# Substitutions in a minibinder against an avian superoxide dismutase

The target was a superoxide dismutase from birds of the Neognathae.

Target sequence: MEKVQGEMEIERWERSEEISEAEKKVIQETWSRVYANCEDVGVSILIRLFVNFPSAKQYFSQFKHMEDPLEMERSLQLRKHAQRVMGAINSVVENLDDPEKVSSVLALVGKAHALKHKVEPIYFKKLTGVMLEVIAEAYGNDFTPEAHGAWTKMRTLIYTHVTAAYKEAGWVSYPSATL

Starting binder sequence: GPEIYPVNENGQTYIVREKNQIDENGEEMDLVHVFYKDDDGKYKIVIIKIYYDKDKIRLEVEDEEGKIYLTMKRKGGETLTPKDFVLIVKLLRV

Modelled complex:
């Protein structure tokens, strides 16, 4: 049976950028403090995403007209969505030792966004970049180069699986999709 | 018969599972209805059809916005549980 393009990219990633057992432990340990404050951290991530990349708001009818970060912070709907985003990331972190489970979680998230929400896949890269910044800031000088490297691999794992799900869902990826 | 699982973290999710049902094409599957309240307090339904093959589990997951098809590798004849259905619905809402 012929493998689809997205499946070949996941296999290539697995051969060259595997997250080591030590890196998984660092991710799990650094995540645990962040997730203990998940509502506030999740809200910070979403607000920074919208401030740094205002086009991301286009996918959220209830948020797209909000310009004031203080108004965003007080939004019950934004806080609820932030909890869902943090819960999804937590599902990946909790299952890092089970690659099939990680793949299934990210495939569902990816296909839902591709088919139902019609979100450009680049926004996953933007979101996880903001997430890494917020996690690093939470730890300050305690965020080691090893932690940064491990979370960079985590970002790549997420993006690779999500883009594979997009391709499997039939999303046509163009360098200039607006053309 | 139907298996009913009220999953009551904040009282919001109920699951009805019917094993060994026959789909519209005559194929055997488990039929799962997951009921939950959305952010506005309105009840919503996710329908999950589960097809257990030898080496894989095929899922059809449907809500009011459409259908998603997933294939998962099956380890040692495993079956999905109520926790799996709760997770599927949570991930759909992300």
């Amino acid at each position: 049976m012929e493998k689809v393009q997205g499946e070949m990219e996941i296999e290539r990633w697995e051969r060259s950028e595997e997250i080591s057992e030590a890196e998984k432990k660092v991710i799990q340990e650094t995540w645990s403090r962040v997730y203990a404050n998940c509502e506030d951290v999740g809200v910070s991530i979403l607000i920074r995403l919208f401030v740094n990349f205002p086009s991301a708001k286009q996918y959220f009818s209830q948020f797209k007209h909000m310009e004031d970060p203080l108004e965003m912070e007080r939004s019950l709907q934004l806080r609820k969505h932030a909890q869902r985003v943090m819960g999804a990331i937590n599902s990946v972190v909790e299952n890092l030792d089970d690659p099939e489970k990680v793949s299934s979680v990210l495939a569902l998230v990816g296909k839902a966004h591709a088919l139902k929400h019609k979100v450009e896949p680049i926004y996953f890269k933007k979101l996880t970049g903001v997430m890494l910044e917020v996690i690093a800031e939470a730890y300050g000088n305690d965020f080691t180069p090893e932690a940064h490297g491990a979370w960079t691999k985590m970002r790549t794992l997420i993006y690779t699986h999500v883009t594979a799900a997009y391709k499997e869902a039939g999303w046509v990826s163009y360098p200039s999709a607006t053309l | 018969g139907p298996e009913i699982y009220p999953v009551n973290e904040n009282g919001q999710t109920y699951i009805v599972r019917e094993k060994n049902q026959i789909d519209e094409n005559g194929e055997e599957m488990d039929l799962v209805h997951v009921f939950y309240k959305d952010d506005d307090g309105k009840y919503k339904i996710v329908i999950i059809k589960i097809y257990y093959d030898k080496d894989k589990i095929r899922l059809e997951v449907e809500d009011e916005e459409g259908k998603i098809y997933l294939t998962m590798k099956r380890k040692g004849g495993e079956t999905l549980t109520p926790k799996d259905f709760v997770l599927i619905v949570k991930l759909l809402r992300v």

All structures and binding effects described here were predicted by computation, and none was measured.

## 1. Candidate K90→M

K90→M replaced a lysine in the binder's helix that had no consistent contact with the target. The modelled interface improved, and this candidate became the incumbent. M90 lay against target R84 and G87. Methionine probably suited the spot because it could cover the surface left open by glycine without bringing a positive charge near the arginine.

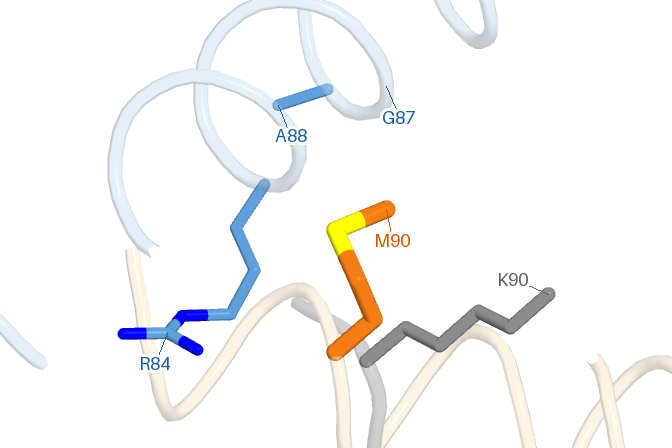
Binder K90→M with target R84, G87 and A88, showing the old side chain in gray, the new one in orange and target residues in blue. Throughout, dashed lines are the polar contacts of just the one model drawn; only those that persist from model to model count as bonds in the text.

## 2. Candidate Y69→K

Binder Y69, in strand 7, made a backbone hydrogen bond to target K111. With Y69→K, the modelled interface was essentially unchanged, and the incumbent stayed. Lysine preserved that bond, suggesting that the aromatic ring contributed little. A backbone hydrogen bond between binder G66 and target K116 disappeared without evident cost.

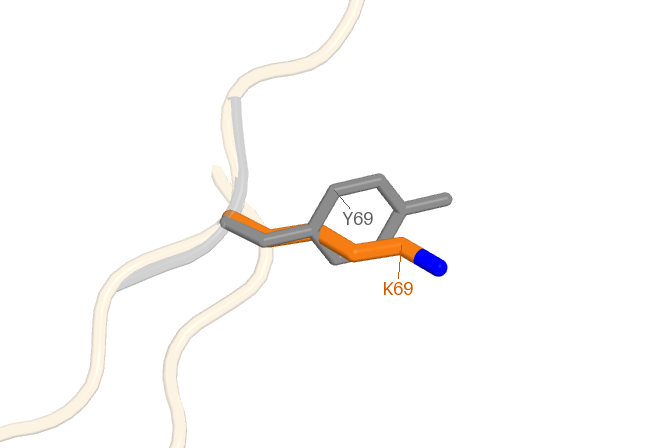
Binder Y69→K, with no target residue near enough to be drawn.

## 3. Candidate Y69→F

Y69→F removed only the hydroxyl from the same tyrosine, whose backbone bonded to target K111. The modelled interface held level, so tyrosine was retained. The bond again survived, as expected of a contact independent of the side chain. Elsewhere, binder K75 gained a salt bridge to target E100 without apparent benefit.

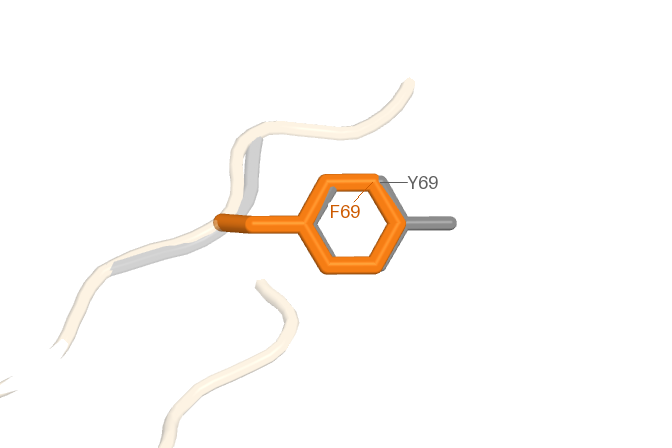
Binder Y69→F, with no target residue within drawing range.

## 4. Candidate L87→M

L87→M altered a leucine in the binder's helix that only grazed target S91 and K101. It made no appreciable difference to the modelled interface and was not kept. Methionine rested more fully against target S91, but contact with a small polar residue probably offered little reward.

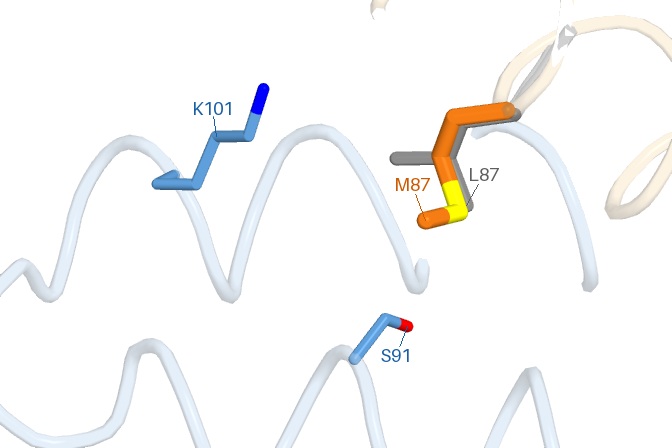
Binder L87→M beside target S91 and K101.

## 5. Candidate L70→R

In strand 7, binder L70 lay against target A107, L108 and K111. After L70→R, the modelled interface deteriorated sharply, and the incumbent stood. Arginine made a backbone hydrogen bond to target K111 but lost the leucine's packing, while binder I68 parted from target L108. A charged group apparently fitted this largely nonpolar patch poorly, and new salt bridges from binder E64 and E65 to target K116 did not compensate.

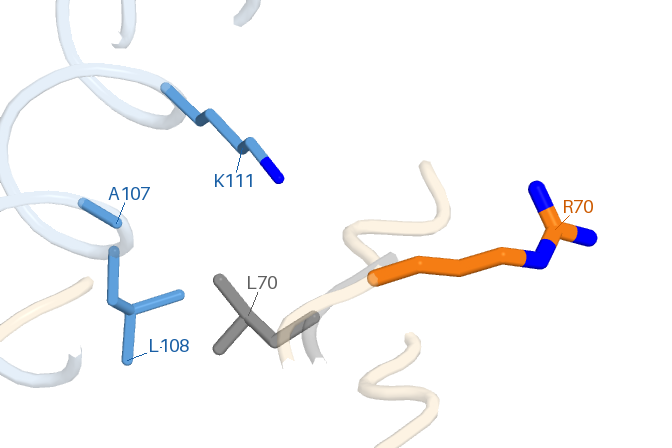
Binder L70→R with target A107, L108 and K111.

## 6. Candidate D39→Q

D39→Q put a neutral amide in place of a binder loop aspartate that touched target K80 and formed a salt bridge with target R84. A large deterioration of the modelled interface followed, so aspartate stayed. Glutamine contacted target Q77 instead, and binder M72 lost touch with target S104. The likely cause was the removal of a negative charge beside two basic target residues.

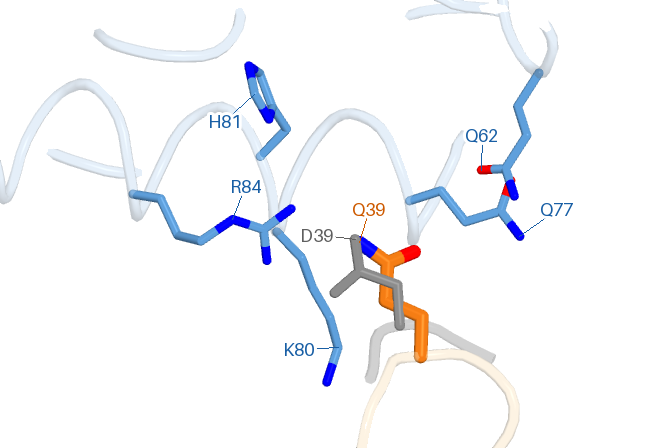
Binder D39→Q among target Q62, Q77, K80, H81 and R84.

## 7. Candidate D39→P

D39→P exchanged the same aspartate, the partner of target K80 and R84, for proline. The modelled interface deteriorated greatly, and the candidate was set aside. Proline touched target Q77 and K80 but could form no salt bridge. Although it may also have constrained the loop, both substitutions here pointed to the missing carboxylate.

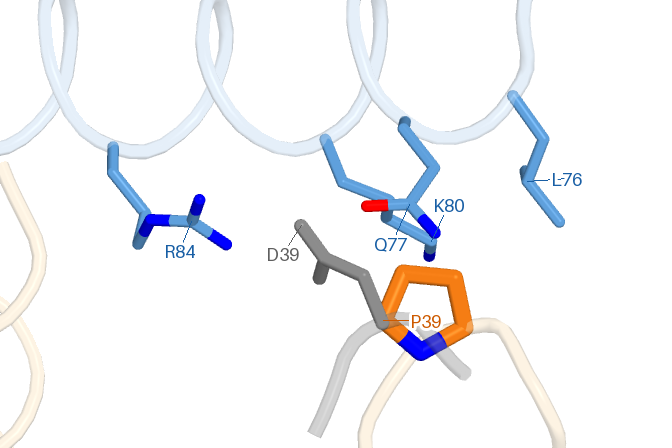
Binder D39→P with target L76, Q77, K80 and R84.

## 8. Candidate V94→K

The binder's C-terminal V94 nestled against target R84, V85 and H113 and made a backbone hydrogen bond to target H81. V94→K caused the modelled interface to deteriorate severely and was rejected. The lysine could not be placed reliably, so its contacts remained uncertain. Plausibly, a site that held a compact nonpolar residue could not accept a long cation beside an arginine.

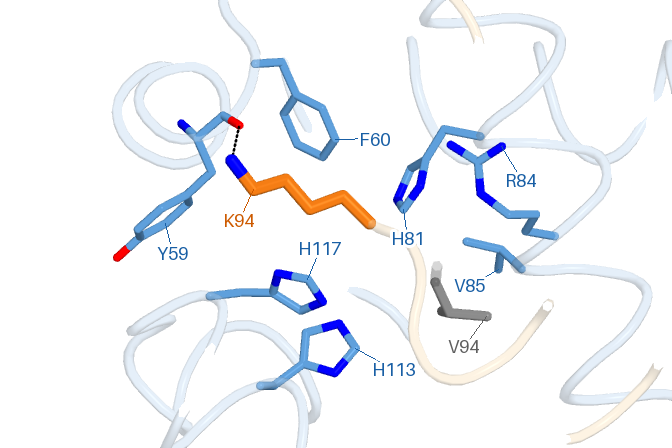
Binder V94→K with target residues including H81, R84, V85 and H113.

## 9. Candidate I68→W

I68→W enlarged a residue in binder strand 7 that contacted target L108, K111, A112 and K116. The modelled interface deteriorated substantially, leaving the incumbent in place. Tryptophan lay against target L115 and K116, having given up the other three partners. Its ring was probably too bulky for the space next to target K111 and A112.

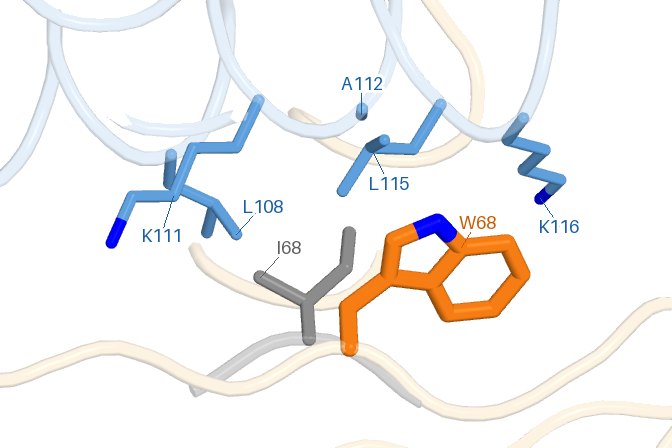
Binder I68→W with target L108, K111, A112, L115 and K116.

## 10. Candidate D84→A

From the binder's helix, D84 formed a salt bridge with target K101. When D84→A trimmed it to a methyl group, the modelled interface deteriorated steeply, and aspartate was retained. Alanine had no lasting target contact, and binder E65 also stopped resting on target K116. The lost charge pair was the most direct explanation.

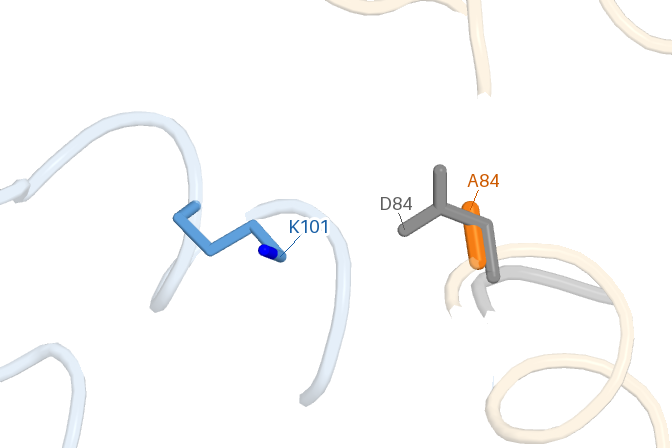
Binder D84→A opposite target K101.

## 11. Candidate V61→I

V61→I added one carbon to a valine in binder strand 6 that had no persistent target contact. The modelled interface improved, and the substitution joined K90→M in the incumbent. Isoleucine just reached target L108, while binder L70 lost its packing against target L108 and K111. Better filling of nonpolar space was possible, but these contacts did not clearly explain the gain.

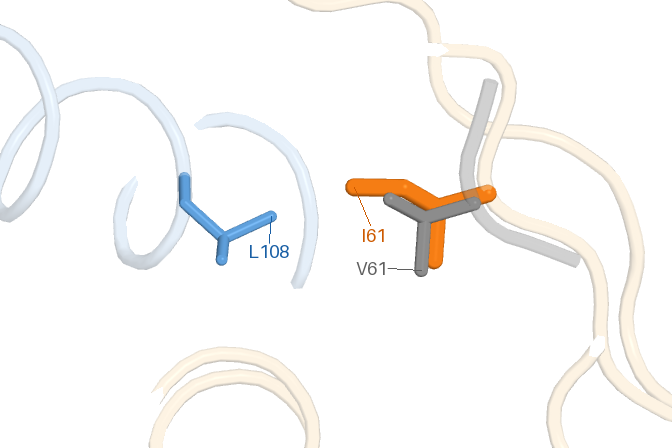
Binder V61→I near target L108.

## 12. Candidate E65→I

Binder E65 leaned on target K116 from a loop, and E65→I made this position nonpolar. The modelled interface remained much as before, so glutamate stayed. Isoleucine touched the same lysine, suggesting that either side chain could supply this packing.

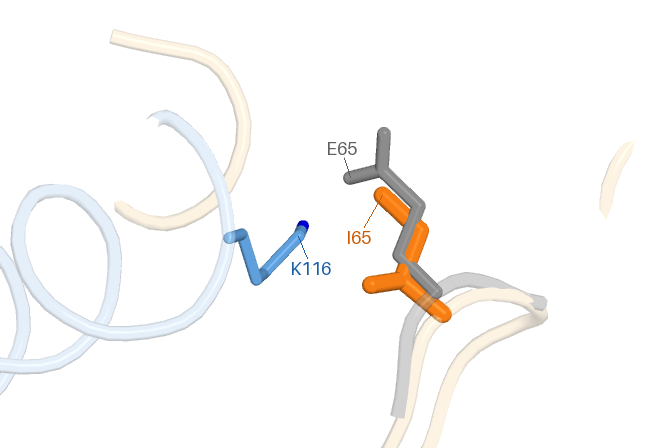
Binder E65→I beside target K116.

## 13. Candidate G66→A

G66→A added a methyl group in binder strand 7, where the incumbent's glycine had no stable target contact. An improvement in the modelled interface made this the new incumbent. Alanine lay against target L115 and K116. That lysine also gained a salt bridge with binder E65 and a backbone hydrogen bond with binder L92, and binder I61 settled onto target L108. The methyl probably added contact surface and may have steadied the local backbone.

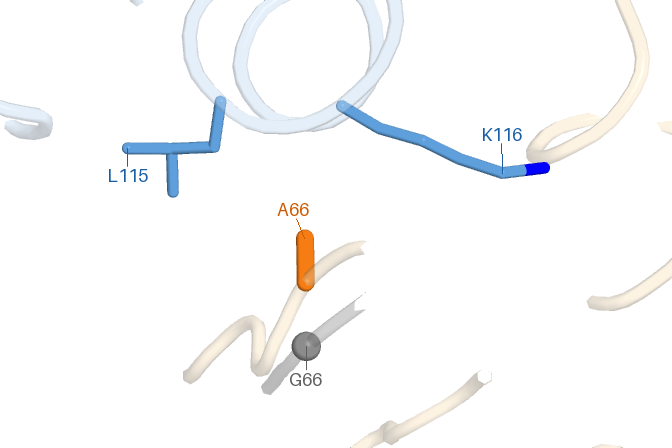
Binder G66→A with target L115 and K116.

## 14. Candidate I68→L

I68→L moved the branch point of a binder side chain that now touched target L108, K111 and A112. The modelled interface was about as good as before, and isoleucine was kept. Leucine held on to target K111 and A112 while trading target L108 for L115. Together with the tryptophan result, this suggested that size mattered more here than branching.

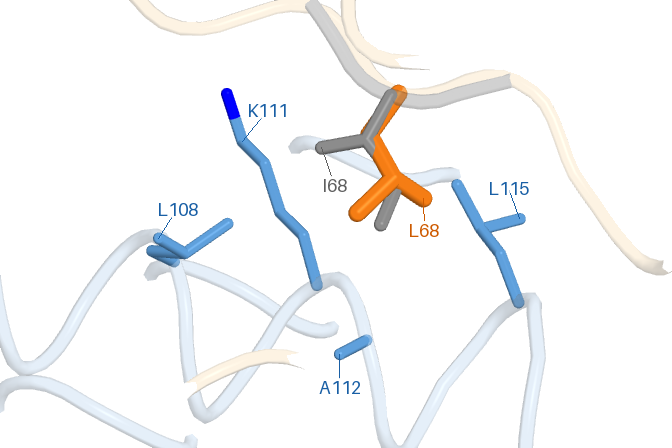
Binder I68→L with target L108, K111, A112 and L115.

## 15. Candidate Y69→I

Y69→I placed a branched aliphatic residue at the binder position whose backbone bonded to target K111. The modelled interface neither improved nor deteriorated appreciably, and the incumbent remained. The bond persisted, as with lysine and phenylalanine, consistent with a side chain that faced away from the target.

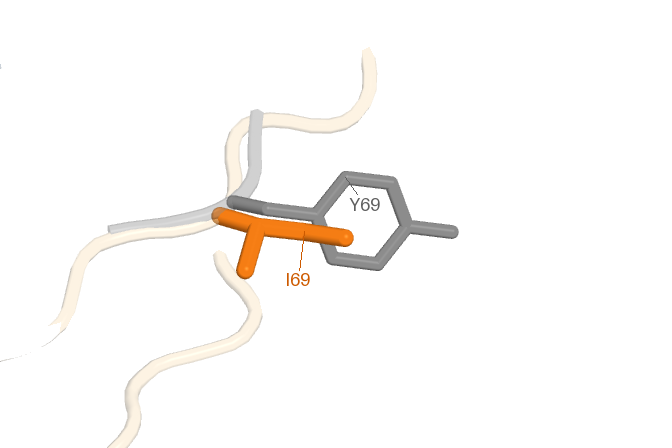
Binder Y69→I, with no target residue close enough to appear.

## 16. Candidate I61→M

Binder I61 rested against target L108, and I61→M gave it a longer, unbranched side chain. This left the modelled interface about level and was not adopted. Methionine kept the contact, and binder L92 also reached target L108, whereas binder I68 lost it. Binder L70 parted from target A107, and binder D40 lost a hydrogen bond to target Q77. The gains and losses may have balanced.

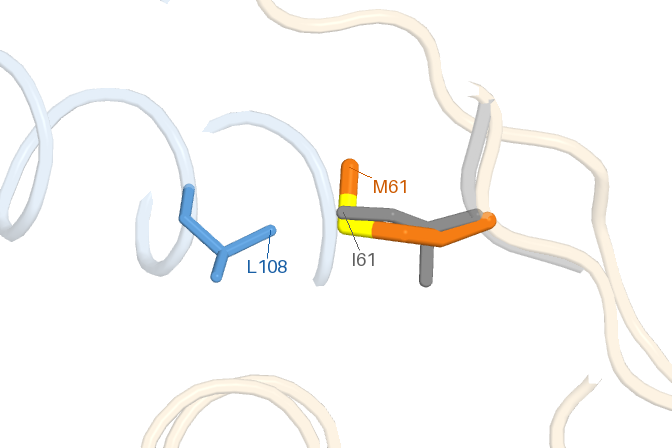
Binder I61→M next to target L108.

## The final design and the target's preferences

The best design carried K90→M + V61→I + G66→A. Its modelled interface was greatly improved over the starting one and was predicted with confidence.

Final binder sequence: GPEIYPVNENGQTYIVREKNQIDENGEEMDLVHVFYKDDDGKYKIVIIKIYYDKDKIRLEIEDEEAKIYLTMKRKGGETLTPKDFVLIVMLLRV

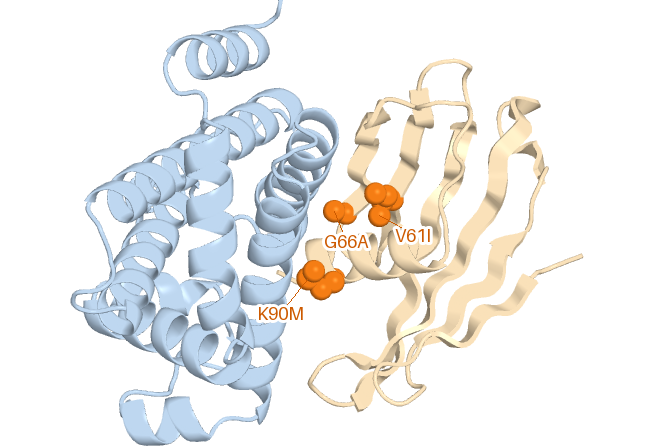
The final complex, with the target in pale blue, the binder in pale orange and the side chains that differ from the start as orange spheres.

The predictions favored a nonpolar center built from side chains of moderate size. Binder I61, I68, I88 and L91 gathered around target L108, with binder L70 on neighboring target A107, although I88 and L91 were never varied. Binder position 61 accepted isoleucine or methionine, and position 68 isoleucine or leucine. Further out, the models preferred methionine at binder position 90, over target R84 and G87, and alanine at position 66, against target L115 and K116. Valine suited binder position 94, beside target V85 and H113.

Around this center, the predictions favored acidic partners for the target's basic residues, particularly binder D39 for target R84 and binder D84 for target K101. Binder positions 65, 69 and 87 tolerated the substitutions tried. The changes to avoid, judging by predicted binding, were removal of either aspartate's charge, a bulky ring at binder position 68, and a long, positively charged side chain at binder position 70 or 94.